Researcher: The target is the prophage maintenance system killer protein: MEYRYLSSSDLIYVNKRVLEFTGEKQEVIQYPEGLSVIIEQPQMVLFGHELYPSLWLKAAFILQKSTKKHIFTDGNKRTAYVITKLFLKLNGYGLKVSKSQGIALMLSVTTSADSEEMMQKVAVFLEKNSVRSNK

The starting antibody Fv, numbered sequentially along each chain, is: VH: QVQLVQSGAEVKKPGASVKVSCKASGYTFLLYDIEWVRQAPRQGLEWMGEIDPDEGYTRLNQKFKDRVTMTRDTSTSTVYMELSSLRSEDTAVYYCARSLFLSKDNYWGQGTLVTVSS VL: DIVMTQTPLSLSVTPGQPASISCRSSQSLRYLKDENLLYWYLHKPGQPPQLLIYEASKRFSGVPDRFSGSGSGTDFTLKISRVEAEDVGVYYCMQGLEDPDTFGGGTKVEIK

Co-folded model of the target and the binder:
Amino acid sequence: MEYRYLSSSDLIYVNKRVLEFTGEKQEVIQYPEGLSVIIEQPQMVLFGHELYPSLWLKAAFILQKSTKKHIFTDGNKRTAYVITKLFLKLNGYGLKVSKSQGIALMLSVTTSADSEEMMQKVAVFLEKNSVRSNK
Amino acid sequence: QVQLVQSGAEVKKPGASVKVSCKASGYTFLLYDIEWVRQAPRQGLEWMGEIDPDEGYTRLNQKFKDRVTMTRDTSTSTVYMELSSLRSEDTAVYYCARSLFLSKDNYWGQGTLVTVSS
Amino acid sequence: DIVMTQTPLSLSVTPGQPASISCRSSQSLRYLKDENLLYWYLHKPGQPPQLLIYEASKRFSGVPDRFSGSGSGTDFTLKISRVEAEDVGVYYCMQGLEDPDTFGGGTKVEIK
């Protein structure tokens, strides 16, 4: 199955939008290697195996790492949520959560360890709460 | 430039329905939510609900749940709010506004006056 | 529903003097340890509401420095250090933590 992936420009664009950038430069990339991680690792193949083999694990990686890596000086949590939704949309899914579910998700990701165990929990949550897009 | 343009003023009788449109331009329509807020004469602001135009999912204020419907047309970048079984207390200015998860910005429609009178 | 209580109901202020508006929520608005989902709006007649403050204390882009927000948990304050003629209108606090979003009752600010 071929997946569509986010670009560096997608992440920067979303960060600028969540900061409501209107004629002043408010975003600053403070950790550019983190940006590369988000773009490259979801599609990485090592020794013939995908590092993140399901759509849901790829999306969970994007959410967790974008939240935890402090790529931008501000708006990292909001950016992480929005780019995760965008990634799922590019791949035919809409994330359908209540406000309270979305808040609980972001709180748990923000306050937990940056671990594979947490990433698996996020993947389960995203799969459970995503619906195939209507065209 | 981000712009939200609403349909014109409406005069309705009690028991009727009204459908207000909000046409978005100047931004990526599917990345942002649209919410609806109203203000009755000499009253405060009241949140009615929100639509995610990506899939059409809505979150509605329970006060209006059975009377309000929010829809969108992605081909025209337009959202709609329909309020049914109108009462005189539904006389208000209705605003659409752009929002994002855990974030508000300052892009509002111009407002639509709905007057309900016999 | 989270109830938002504003005081005072109105203020009559001499130009150049400070103004202070209080907002209290029926439950904590803390999202993360230092982040509160509390907003302040100014609503002038004939215009849509304008966002002034988000996350309790952060000024929205283009909002003058004379506006400041403070507080956490359940108690929040909007201050205008020097009221100007253009600041006339009704100020609302709003919580965005739980559906439905709810507004305070509003505080009308007038110039003497």

Modeller: Every structure and binding outcome here is computed, with nothing measured experimentally.

Researcher: Heavy-chain Y57 rests against target K96. What does Y57T do?

Modeller: Predicted affinity decreases. Threonine still reaches target K96, but probably covers the lysine's long hydrocarbon stem less well than a ring does.

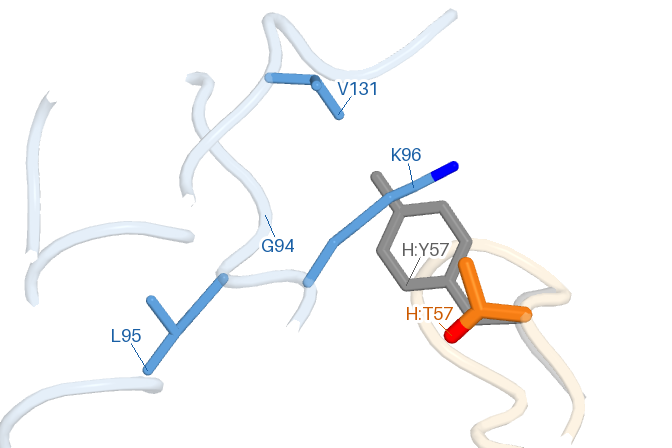
Heavy-chain Y57T near target G94, L95, K96 and V131, with the old side chain gray, the new one orange and target residues blue. Dashes in these pictures mark polar contacts in a single prediction; some don't hold up in repeat predictions, and the text doesn't count them.

Researcher: Heavy-chain R59 touches target S98 and K99, putting two positive charges close together. What about R59K?

Modeller: It is expected to hurt. Lysine keeps target S98 but leaves K99, and heavy-chain L31 loses target Y13. The lost packing may outweigh any relief from repulsion.

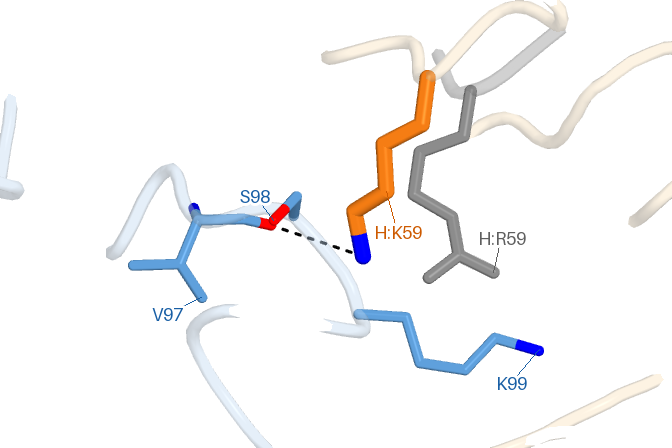
Heavy-chain R59K beside target V97, S98 and K99.

Researcher: And heavy-chain L102I, where leucine lies against target I103?

Modeller: A large predicted loss. No reliable pose emerges, so contacts cannot explain it. Possibly this loop needs leucine's particular shape, which branches farther from the backbone.

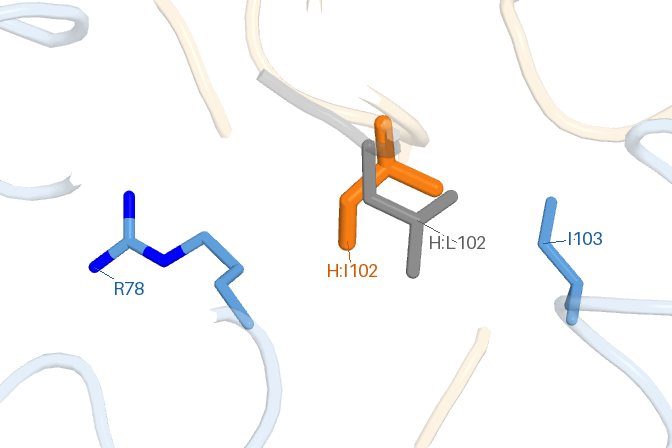
Heavy-chain L102I with target R78 and I103.

Researcher: Light-chain Y31 contacts target I103, and light-chain D99 forms a salt bridge with target K99. How do Y31F and D99Q fare together?

Modeller: Predicted affinity decreases sharply, and the antibody's placement becomes uncertain. Removing a charged partner of target K99 could be responsible, but this variant cannot separate the changes.

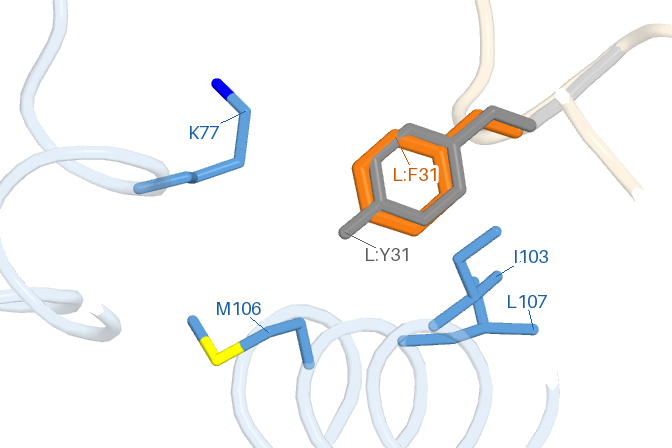
Light-chain Y31F with target K77, I103, M106 and L107.

Researcher: Take heavy-chain L31F with light-chain L32K. The first leucine touches target Y13, the second target K77 and T110.

Modeller: That pair gives a predicted loss. Phenylalanine moves onto target V14 and V82, while the new lysine sits against target K77. Light-chain E35 loses its salt bridge to that K77, and heavy-chain S103 its hydrogen bond to target R78. Repulsion between the lysines is a plausible cause, though the bulkier ring may contribute.

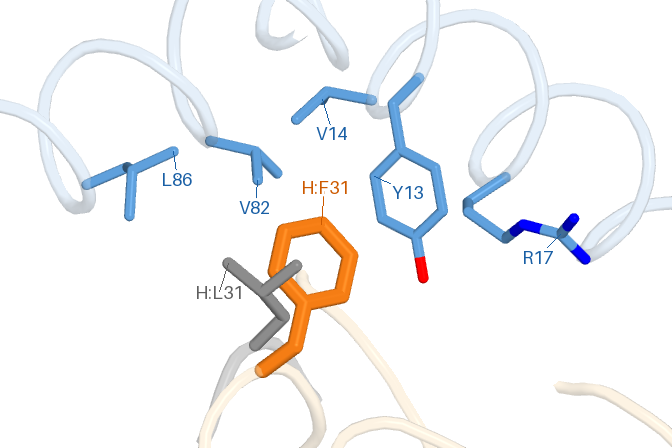
Heavy-chain L31F among target Y13, V14, R17, V82 and L86.

Researcher: Heavy-chain D33 grazes target K85. Heavy-chain E55 bridges to target K89, touches G94 and hydrogen-bonds to S133. What happens with D33Y and E55T?

Modeller: A large predicted gain, making this the current lead. Tyrosine only brushes target Y81 and K85, threonine keeps just target G94, and heavy-chain L31 trades target Y13 for V82. These contacts do not explain the gain, and neither change can be credited alone. Both carry forward.

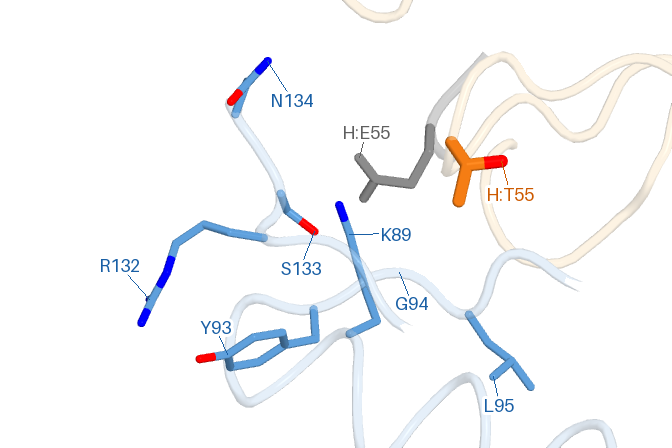
Heavy-chain E55T near target K89, G94 and S133.

Researcher: Heavy-chain D54 forms a salt bridge with target K89. Heavy-chain L102 touches target I103 and now makes a backbone hydrogen bond to R78. What about D54G with L102V?

Modeller: They are expected to hurt considerably. Glycine makes no lasting contact, and valine touches target R78 and I103 without the hydrogen bond. Light-chain D99 also loses its bridge to target K99. Lost charge pairing and altered loop geometry could both matter.

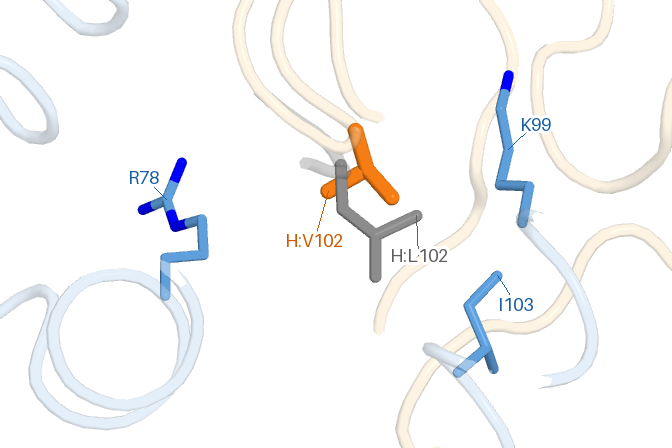
Heavy-chain L102V with target R78, K99 and I103.

Researcher: Suppose heavy-chain L30H accompanies heavy-chain L102K. L30 leans on target K89, while L102 has those contacts with target R78 and I103.

Modeller: Predicted affinity decreases steeply. There is no dependable pose to interpret, though placing lysine near the target's positive R78 and K99 may be unfavorable. The histidine's share is unknown.

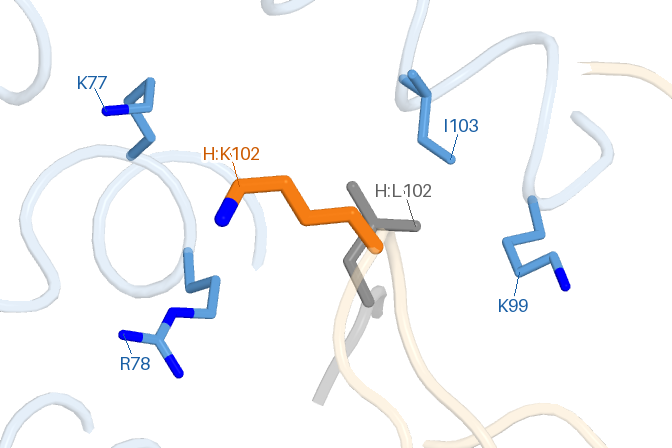
Heavy-chain L102K with target K77, R78, K99 and I103.

Researcher: Heavy-chain T28 hydrogen-bonds to target Y13. How does T28P compare?

Modeller: Predicted affinity increases, and P28 joins the current lead. Proline lies against target Y13 and R17, although light-chain E35 loses its bridge to target K77. Proline's ring probably suits the aromatic surface, and it may also steady the loop.

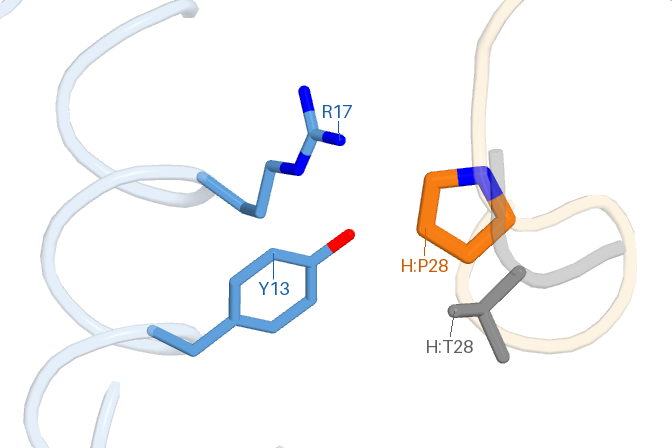
Heavy-chain T28P beside target Y13 and R17.

Researcher: What about heavy-chain Y57R and R98Y? Y57 rests on target K96, and R98 forms a salt bridge with target E20.

Modeller: The predicted loss is large. Arginine touches target K96 and V97, but the new tyrosine finds no steady partner. The antibody shifts, and heavy-chain P28, Y32 and L100 lose target Y13, R17 and V82, respectively. The missing bridge may have anchored the pose, and arginine beside a lysine may add repulsion.

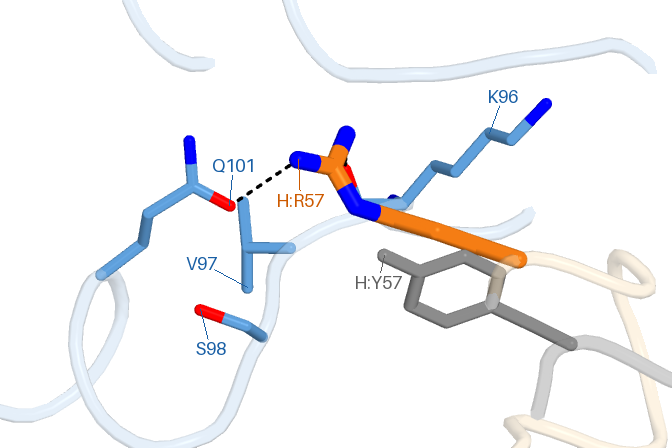
Heavy-chain Y57R near target K96, V97, S98 and Q101.

Researcher: Consider heavy-chain Y57N and K104T, where the tyrosine contacts target K96 and the lysine only skims target F21.

Modeller: Together they are expected to hurt badly. Asparagine retains target K96 and hydrogen-bonds to the backbone of V97, while threonine still skims F21. Target F21 loses heavy-chain Y32 and L100 but gains light-chain Y54 and S61. The new contacts apparently cannot replace the packing given up, though the responsible change is unclear.

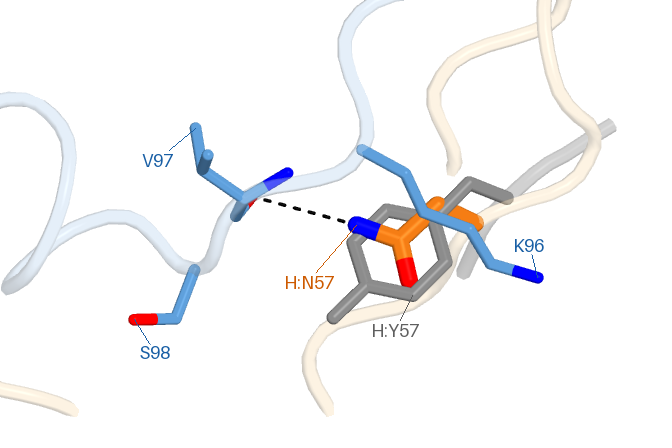
Heavy-chain Y57N with target K96, V97 and S98.

Researcher: Heavy-chain L100 sits against target F21 and V82. What does L100F give?

Modeller: A large decrease in predicted affinity. Phenylalanine keeps both and adds target V18 and R78. However, heavy-chain Y32 loses target R17, heavy-chain Y33 a hydrogen bond to target K85, and heavy-chain R98 its bridge to target E20. The larger ring probably wedges neighboring contacts apart.

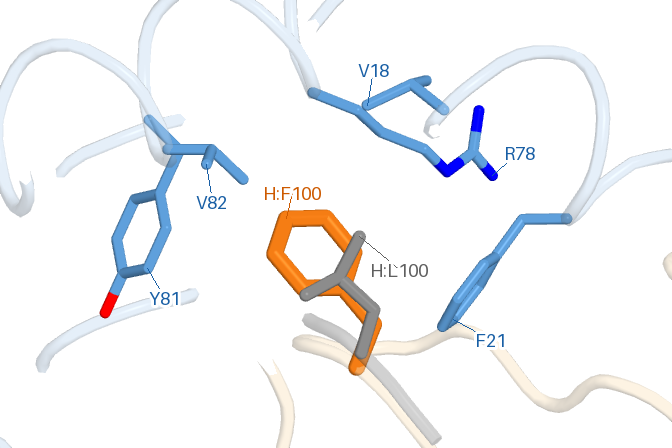
Heavy-chain L100F among target V18, F21, R78, Y81 and V82.

Researcher: Heavy-chain D105 touches target F21, and light-chain Y31 touches target I103. How about D105A with Y31F?

Modeller: This variant shows a predicted loss. Alanine loses steady contact, while phenylalanine reaches target K77, I103, M106 and L107. Salt bridges disappear between heavy-chain R98 and target E20, and between light-chain E35 and target R78. Those losses may outweigh the ring's broader packing.

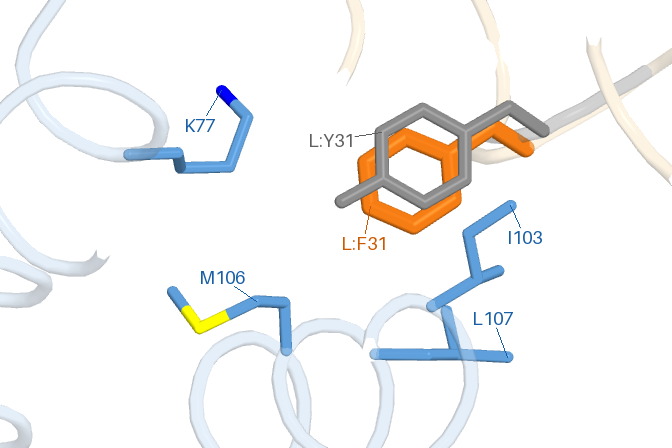
Light-chain Y31F near target K77, I103, M106 and L107.

Researcher: And heavy-chain T55E with light-chain Y31F? The threonine touches target G94, and the tyrosine target I103.

Modeller: The pair is expected to help, and both enter the current lead. Glutamate keeps target G94 and restores the K89 salt bridge and S133 hydrogen bond, while heavy-chain Y57 gains target G94 and L95. Phenylalanine again meets target K77, I103, M106 and L107. Charge pairing and a ring without a hydroxyl on a largely nonpolar patch could each contribute.

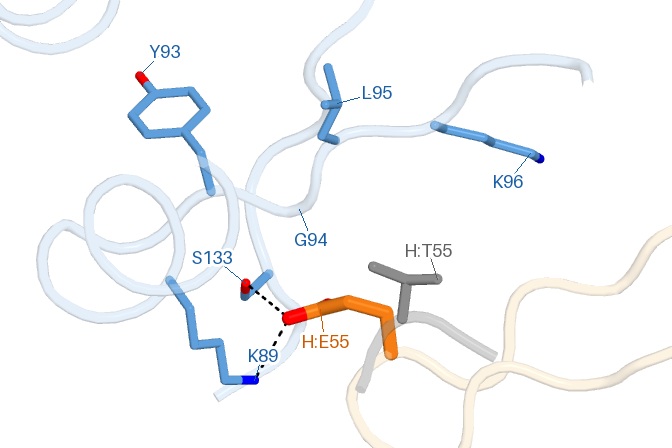
Heavy-chain T55E near target K89, G94, L95 and S133.

Researcher: Heavy-chain Y57 now spans target G94, L95 and K96. What does Y57N do alone?

Modeller: Predicted affinity decreases greatly. Asparagine holds only target K96, and heavy-chain E55 loses its packing against target K89. As with threonine, a small polar side chain seems unable to cover this strand as tyrosine does.

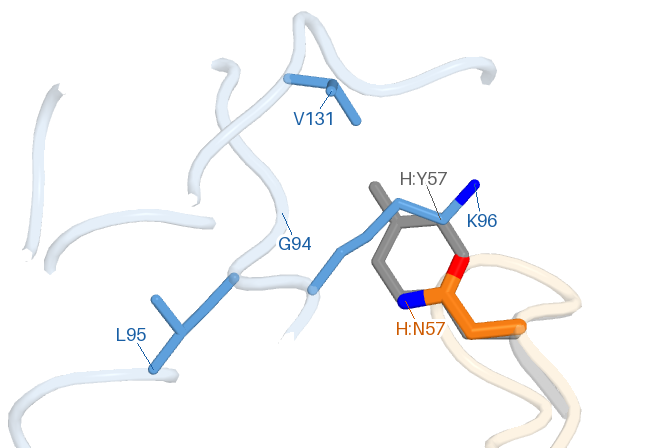
Heavy-chain Y57N beside target G94, L95, K96 and V131.

Researcher: Heavy-chain Y32 lies against target R17 and F21 and hydrogen-bonds to E20. What follows from Y32E?

Modeller: A large predicted loss. Glutamate has no stable contact, and the pose moves, taking heavy-chain P28 and L31 off target R17. Losing the ring and placing an acid near target E20 probably both count against it.

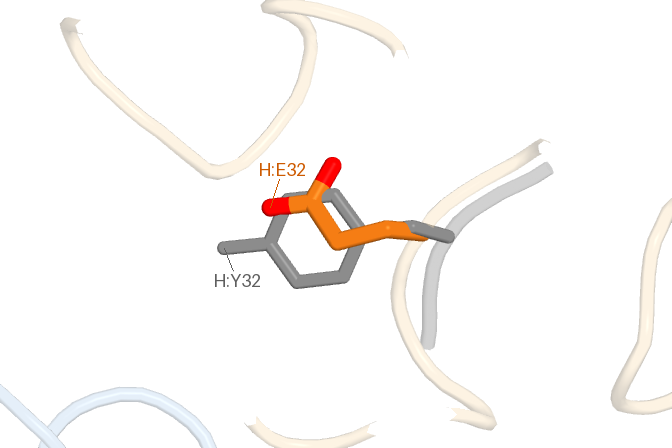
Heavy-chain Y32E, with the old binder overlaid on the new pose and no target residue near enough to draw.

Researcher: Which variant ranks highest overall?

Modeller: The current lead, with a large predicted gain over the start and a confidently modelled interface. It carries heavy-chain T28P and D33Y and light-chain Y31F, with heavy-chain E55 back as it began.

Its sequence is: VH: QVQLVQSGAEVKKPGASVKVSCKASGYPFLLYYIEWVRQAPRQGLEWMGEIDPDEGYTRLNQKFKDRVTMTRDTSTSTVYMELSSLRSEDTAVYYCARSLFLSKDNYWGQGTLVTVSS VL: DIVMTQTPLSLSVTPGQPASISCRSSQSLRFLKDENLLYWYLHKPGQPPQLLIYEASKRFSGVPDRFSGSGSGTDFTLKISRVEAEDVGVYYCMQGLEDPDTFGGGTKVEIK

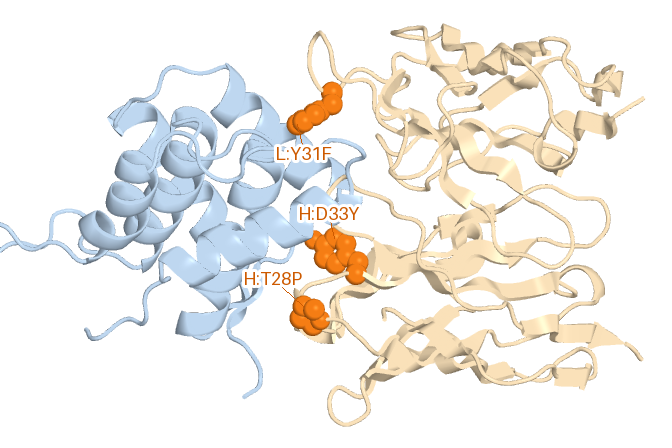
The whole final complex, with the target pale blue, the binder pale orange and side chains that differ from the start as orange spheres.

Researcher: What does this target want from a binder?

Modeller: The predictions favor acids facing its basic residues: heavy-chain D52 at target K85, heavy-chain D54 and E55 at target K89, light-chain E35 and E55 around target K77 and R78, and light-chain D99 and D101 at target K99. Heavy-chain R98 supplies the opposite pairing with target E20. Support for these comes from modelled contacts and combined changes.

Single changes give firmer evidence in the heavy chain, favoring proline at 28, tyrosine at 32 and 57, arginine over lysine at 59, and leucine at 100 and 102. Heavy-chain F101 and light-chain F31 lay nonpolar rings around target M106, though the former is never varied. Light-chain F31 and heavy-chain Y33 each bring a predicted gain only as part of a pair, with neither tested alone.

The predictions argue against replacing heavy-chain Y32 or Y57 with smaller polar residues, enlarging heavy-chain L100 or reshaping heavy-chain L102, and more tentatively against adding positive charge near target K77 and R78. Extra contacts are not expected to help when they displace the surrounding packing and salt bridges.